Researcher: The target is a MerR family transcriptional regulator from Bacteroidota, possibly a single domain of it.

Target sequence: MPEENYISIQQFCAQNQVDLSFIHLLNERGLMEIIILEEVEFIPANKLPLLEKCMHFHYELEINMEGIEAIQHLLQKVEDLQQEIIILKNRLSFYEQEQL

Starting minibinder, 83 residues: MSKEKKALLKKIFKSMDYKELKLLFKMGVEYYKENKKDMSKDQKEGLMSVFNFLLAYFFEYPEDYDDDAKEPIKIFKEFFKEQ

Predicted complex (target, then binder):
């Protein structure tokens, strides 16, 4: 498997006019993983879509950090419920096939 | 806030259908009702911004909620009993 690519946070923030403190706050709230190599901070490249979503919430929709945290938690609960529905539907389908 | 914000709303929520967004809104209102006494001022403000954002989505895409169009707004008003 190829190694996961990383993005320098300082470089990303400079290129996109994002406050470095915003990414650190996401990390403090458990919404973003930061990896430190040789005193340089990185995020995994596969987490860039999540970071961009949080940037839209904060900078464009003016949602505070508590609101970003709340919406991410609620979205996770929706996903969890959807997975539960899939599991229950699979169990029901199996039961109906056995009764034939 | 019109065209650009409208496009952003659709981009952010395009992976969710109307039923999922309605569930998200209902769960958020229930959470607020159950926890508002224990929530900080920043937490209340943040959650209100999420509600306003979802309500704006419901108004901007009326074809998505034509079978149940008034329910989220009624739920929001009923829980907060505002003028």

What is the site like?

Modeller: It is mostly helical. Binder helix 1 lies against target His56, Phe57, Glu60 and Leu61. Helix 2 follows the target from Leu74 to Gln82, and helix 3 covers the stretch between. All structures and outcomes here are computed, and only experiments could confirm them.

Researcher: What does changing binder leucine 8 to threonine do?

Modeller: It ranks better and becomes the working design. Leucine rests against target His56, Glu60 and Leu61. Threonine keeps the latter two contacts and hydrogen-bonds to Glu60, so its hydroxyl may suit that acidic neighbour.

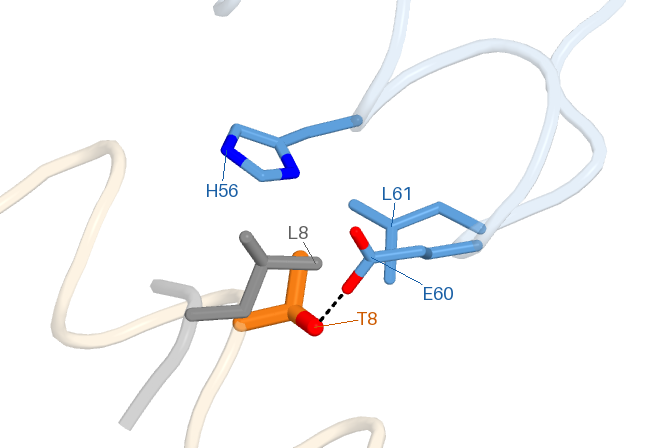
Leucine 8 to threonine beside target His56, Glu60 and Leu61, with the old side chain gray, the new one orange and target residues blue. Each close-up shows one of several predicted models, with close polar atoms joined by dashes; a bond that most other predictions lack is treated as absent in the text.

Researcher: And leucine 24 to lysine?

Modeller: A large predicted loss. This helix 2 leucine meets target Ile71, Leu74 and Leu75, while the mutant cannot be placed reliably. Burying a charge in that hydrophobic patch is probably costly.

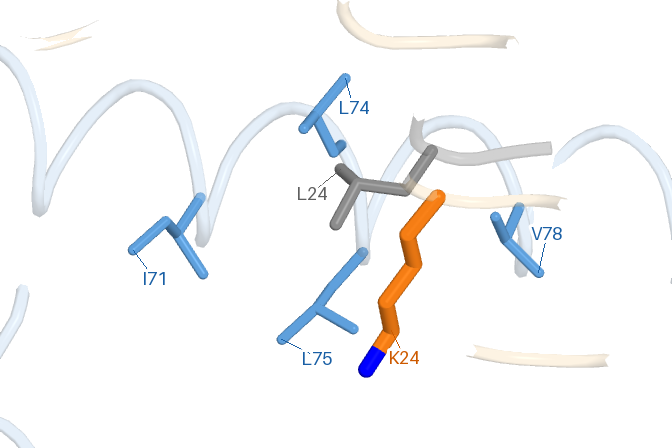
Leucine 24 to lysine, with target Ile71, Leu74, Leu75 and Val78.

Researcher: What about glutamate 20 to aspartate, leucine 24 to alanine and tyrosine 31 to glutamine?

Modeller: A predicted gain, and all three carry forward. Glu20 only grazes target Val78 and Gln82, whereas the shorter Asp20 sits against Val78 and hydrogen-bonds to Gln82. Ala24 touches the hydrophobic patch more lightly, and Gln31 newly brushes target Leu74. No single change can take the credit.

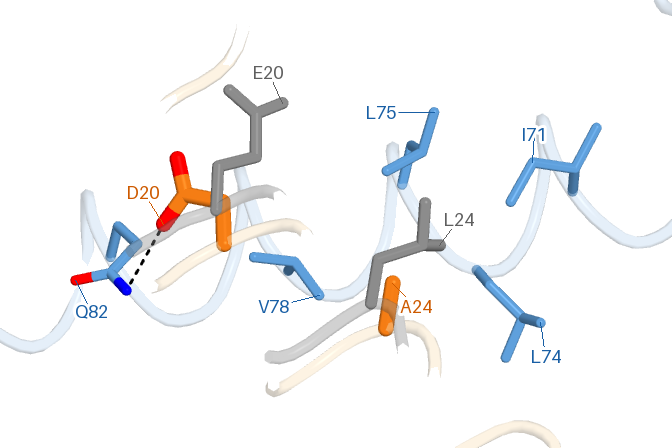
Leucine 24 to alanine and glutamate 20 to aspartate, with target Leu74, Leu75, Val78 and Gln82.

Researcher: Phenylalanine 13 to isoleucine, aspartate 42 to alanine and leucine 47 to phenylalanine?

Modeller: That mutant ranks worse. Position 13 loses its light contact with target Phe57. Ala42 keeps the backbone hydrogen bond to target Asn64 and removes a negative charge near target Glu66, while Phe47 settles against target Ala70. Those look helpful, so the lost ring may be responsible, though it is not isolated.

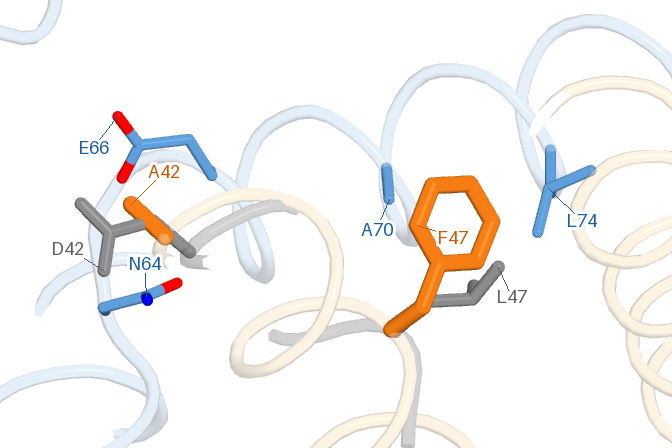
Aspartate 42 to alanine and leucine 47 to phenylalanine, with target Asn64, Glu66, Ala70 and Leu74.

Researcher: How about phenylalanine 53 to leucine with leucine 54 to glutamate?

Modeller: Far less likely to bind, by the model, with no dependable arrangement. In helix 3, Phe53 lies against target Leu61 and Ile63, and Leu54 skims target Ile71. Losing the ring or adding charge near these nonpolar residues could each hurt.

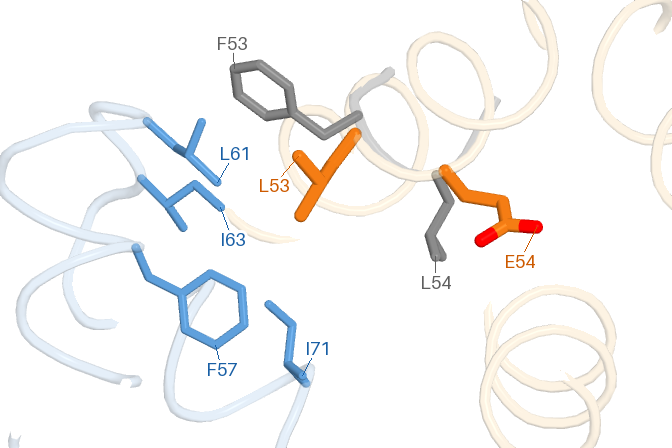
Phenylalanine 53 to leucine and leucine 54 to glutamate, with target Phe57, Leu61, Ile63 and Ile71.

Researcher: Lysine 11 to glutamine?

Modeller: It ranks far worse, and its placement is uncertain. Lys11 in helix 1 leans on target His56 and forms a salt bridge with target Glu60. Neutral glutamine cannot supply that charge pairing, which probably explains the loss.

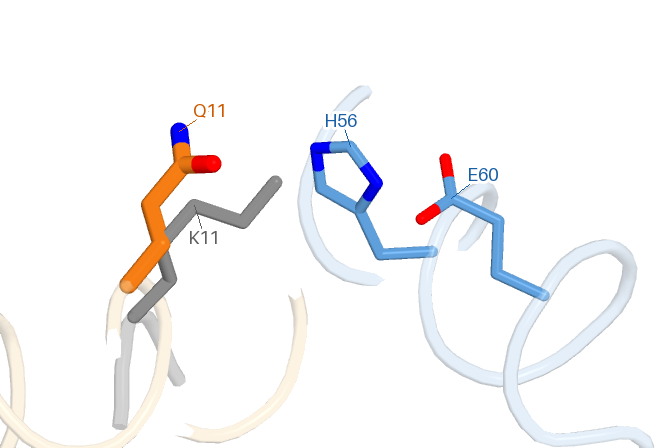
Lysine 11 to glutamine, with target His56 and Glu60.

Researcher: What happens with glycine 28 to tyrosine?

Modeller: The predicted loss is large, and no convincing complex emerges. Gly28 in helix 2 just reaches target Leu74, and there may be no room for a bulky ring.

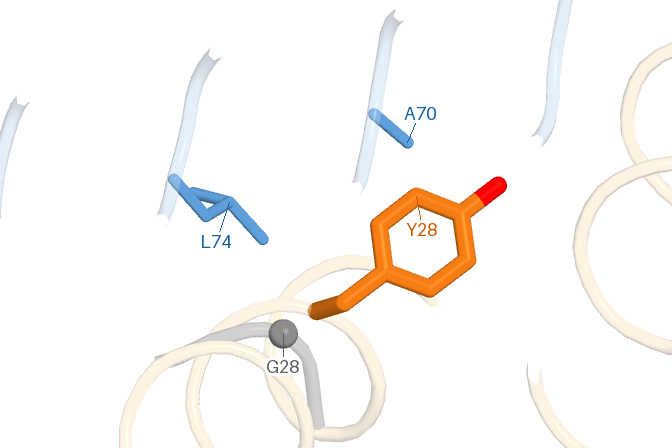
Glycine 28 to tyrosine, with target Ala70 and Leu74.

Researcher: Lysine 19 to glutamate and glutamine 83 to asparagine?

Modeller: The ranking is essentially unchanged, so neither is kept. These positions, in helix 2 and at the binder's tail, make no lasting target contact before or after.

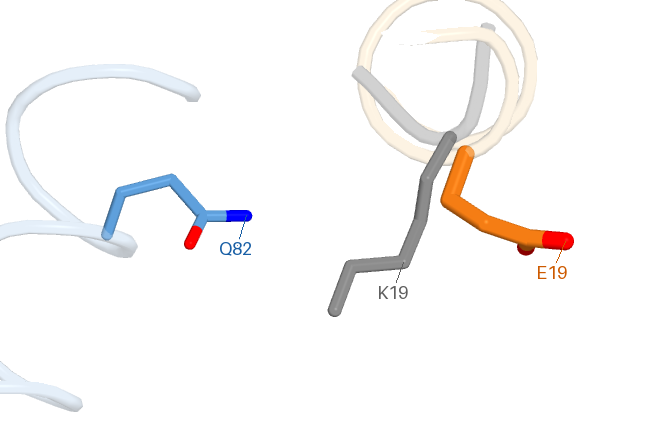
Lysine 19 to glutamate, with target Gln82.

Researcher: And alanine 24 back to leucine, with methionine 27 to tryptophan and serine 49 to alanine?

Modeller: This ranks far worse. Leu24 regains target Ile71, Leu74 and Leu75. Trp27 keeps target Lys77 and Leu81 and adds Val78, which binder Leu23 loses. Position 49 still grazes target Ile63. Helix 2 may be crowded, but the contacts do not clearly explain so large a drop.

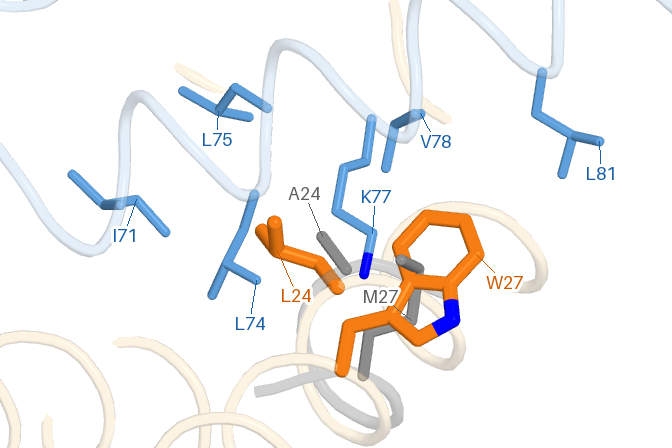
Methionine 27 to tryptophan and alanine 24 to leucine, with target Ile71, Leu74, Leu75, Lys77, Val78 and Leu81.

Researcher: Leucine 9 to lysine, phenylalanine 13 to histidine and glutamine 43 to serine?

Modeller: By the model, binding is much less likely, and no position on the target is trustworthy. The original residues touch target Leu61, Phe57 and Glu66, respectively. Making helix 1's hydrophobic face polar is a plausible cause, though shortening Gln43 may contribute.

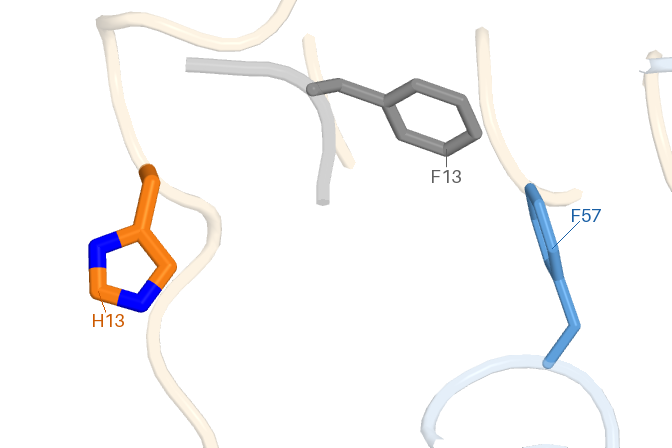
Phenylalanine 13 to histidine near target Phe57, with the mutant laid onto the working design's pose.

Researcher: What of threonine 8 to serine, phenylalanine 13 to glycine and alanine 24 to serine?

Modeller: Another large predicted loss, without a reliable complex. The changes reduce nonpolar surface facing target Leu61, Phe57 and the Leu74 patch, and glycine may also loosen helix 1. Their effects cannot be separated.

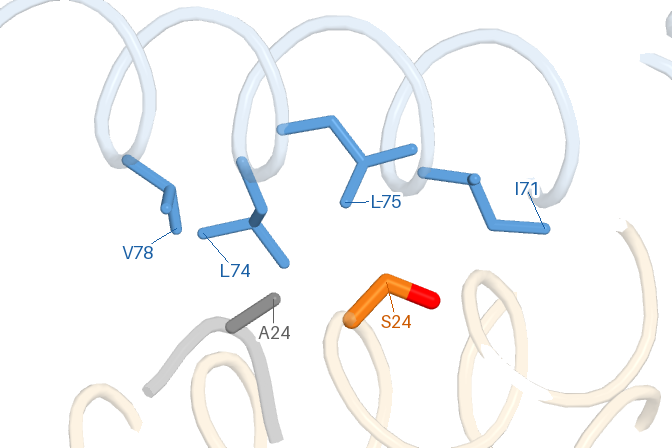
Alanine 24 to serine, with target Ile71, Leu74, Leu75 and Val78.

Researcher: Lysine 5 to phenylalanine?

Modeller: It ranks far worse and finds no clear placement. Lys5 in helix 1 rests on target Leu61, between the target's Glu60 and Glu62. A flexible, positive side chain may suit that acidic setting better than a ring.

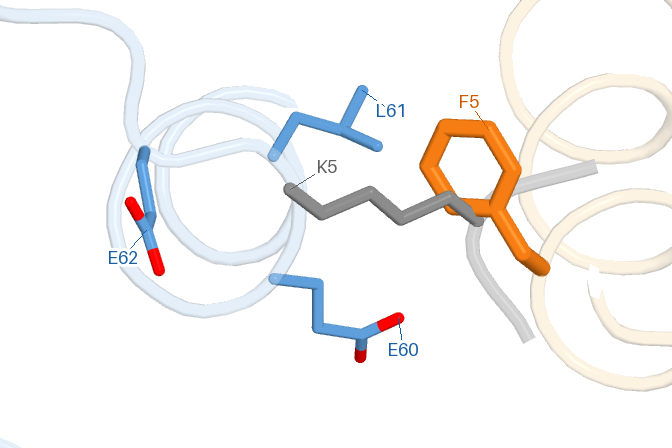
Lysine 5 to phenylalanine, with target Glu60, Leu61 and Glu62.

Researcher: Isoleucine 12 to valine and methionine 27 to leucine?

Modeller: The pair ranks better and joins the working design. Val12 keeps target His56, Phe57 and Leu61, trading Lys53 for Glu60. Leu27 keeps target Lys77 but releases Leu81. Binder Lys5 loses its Leu61 contact and binder Thr8 its hydrogen bond, so neither interaction seems essential. Compact side chains may fit better, but the contacts leave the reason open.

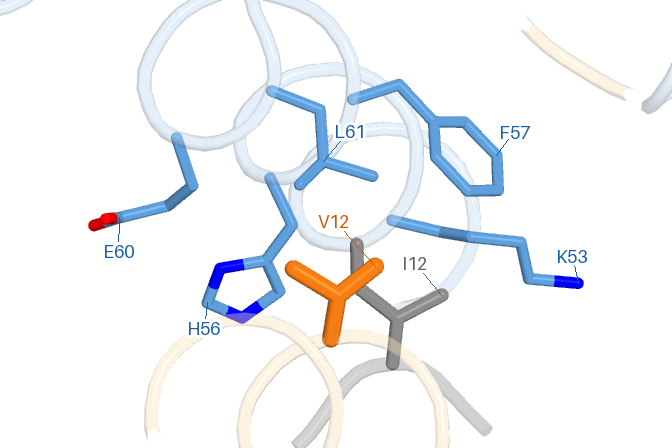
Isoleucine 12 to valine, with target Lys53, His56, Phe57, Glu60 and Leu61.

Researcher: How do methionine 16 to glutamine, aspartate 42 to phenylalanine and leucine 47 to alanine fare?

Modeller: They bring a large predicted loss and an uncertain complex. In the working design, the loop residue Met16 lies against target Lys53 and Phe57, Asp42 meets target Asn64 and Glu66, and Leu47 skims target Gly67, Ala70 and Leu74. Lost hydrophobic contact or added bulk at 42 could be responsible.

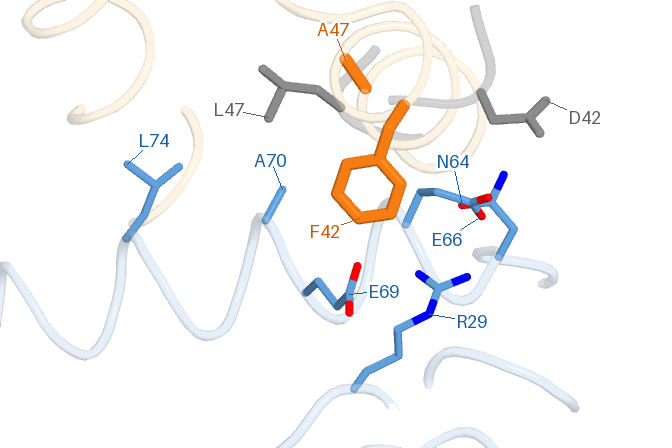
Aspartate 42 to phenylalanine and leucine 47 to alanine, with target Asn64, Glu66, Ala70 and Leu74.

Researcher: Glutamate 45 to lysine and leucine 54 to phenylalanine?

Modeller: Less likely to bind, by the model. Position 45 brushes target Asn64 either way. Phe54 reaches target Ile71, which Leu54 no longer steadily touches, and binder Lys5 and Thr8 regain their lost interactions. These added contacts do not explain the decline.

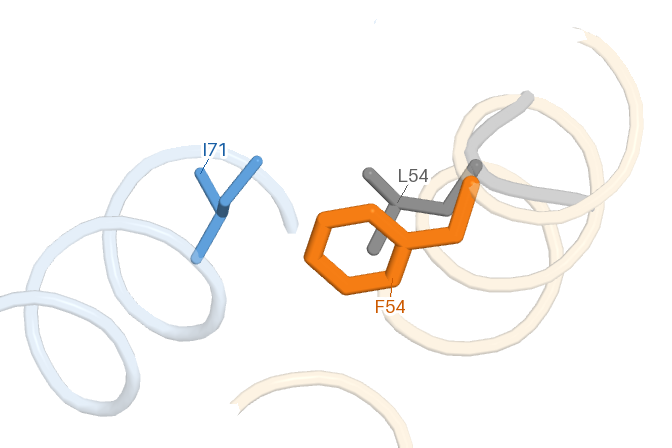
Leucine 54 to phenylalanine, with target Ile71.

Researcher: And the binder's phenylalanine 13 to leucine, serine 49 to threonine and glutamate 60 to aspartate?

Modeller: A predicted loss. Phe13 now nestles against target Phe57 and Leu61, and leucine holds neither. Position 49 still grazes target Ile63, and binder position 60 stays off the interface. The missing ring is the likeliest cause, although three changes come together.

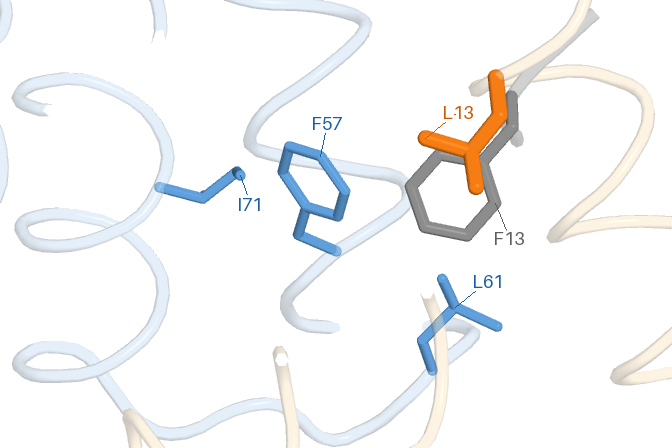
Phenylalanine 13 to leucine, with target Phe57, Leu61 and Ile71.

Researcher: Alanine 7 to glutamate and lysine 11 to arginine?

Modeller: It ranks about level, and the working design stays. Position 7 has no stable target contact either way. Arg11 gives up target His56 but keeps the salt bridge to target Glu60, suggesting that positive charge matters most here.

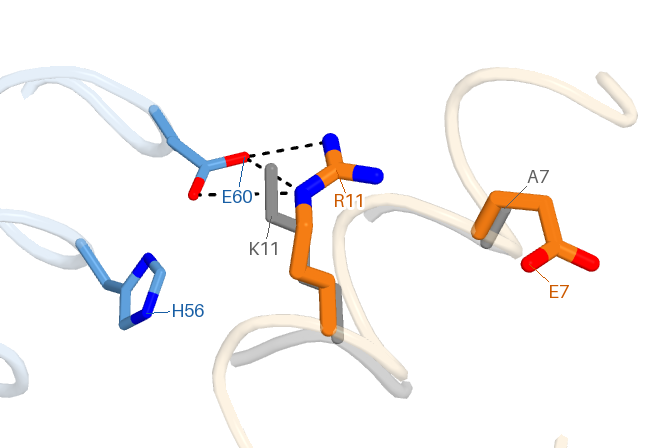
Lysine 11 to arginine and alanine 7 to glutamate, with target His56 and Glu60.

Researcher: Which design is best overall?

Modeller: The one combining leucine 8 to threonine, isoleucine 12 to valine, glutamate 20 to aspartate, leucine 24 to alanine, methionine 27 to leucine and tyrosine 31 to glutamine. It ranks far better than the start, with a confidently predicted interface.

Final sequence: MSKEKKATLKKVFKSMDYKDLKLAFKLGVEQYKENKKDMSKDQKEGLMSVFNFLLAYFFEYPEDYDDDAKEPIKIFKEFFKEQ

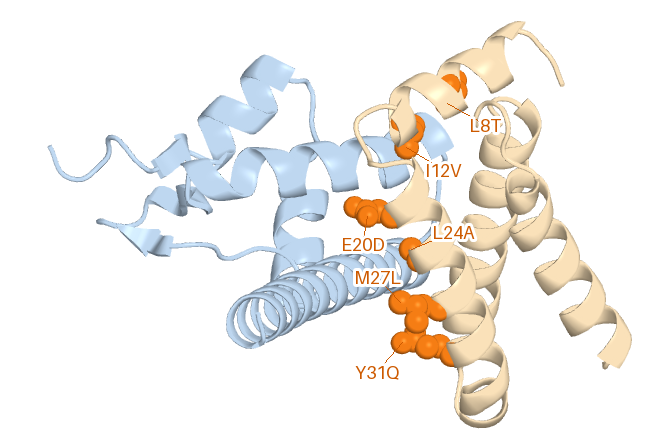
The final complex, with the target pale blue, the binder pale orange and side chains that differ from the start as orange spheres.

Researcher: So what does this target want from a binder?

Modeller: The predictions favor a positive residue at binder position 11 for target Glu60, with threonine nearby at 8, and hydrophobic Val12, Phe13 and Met16 around target Phe57. Every mutant replacing Phe13 ranks worse, though always alongside other changes.

On helix 2 they favor modest size: Asp20 bonding to target Gln82, Leu23 and Leu27 against target Val78 and Lys77, and small Ala24 and Gly28 near target Leu74. On helix 3, the favored design sets Val50 and Phe53 against the target's nonpolar Leu61, Ile63 and Ile71, while the backbone at 42 bonds to target Asn64.

They argue against lysine at 24, neutralizing 11, and aromatic rings at 5 or 28. They also caution against adding bulk just to gain contacts, since several mutants that touch new target residues rank worse.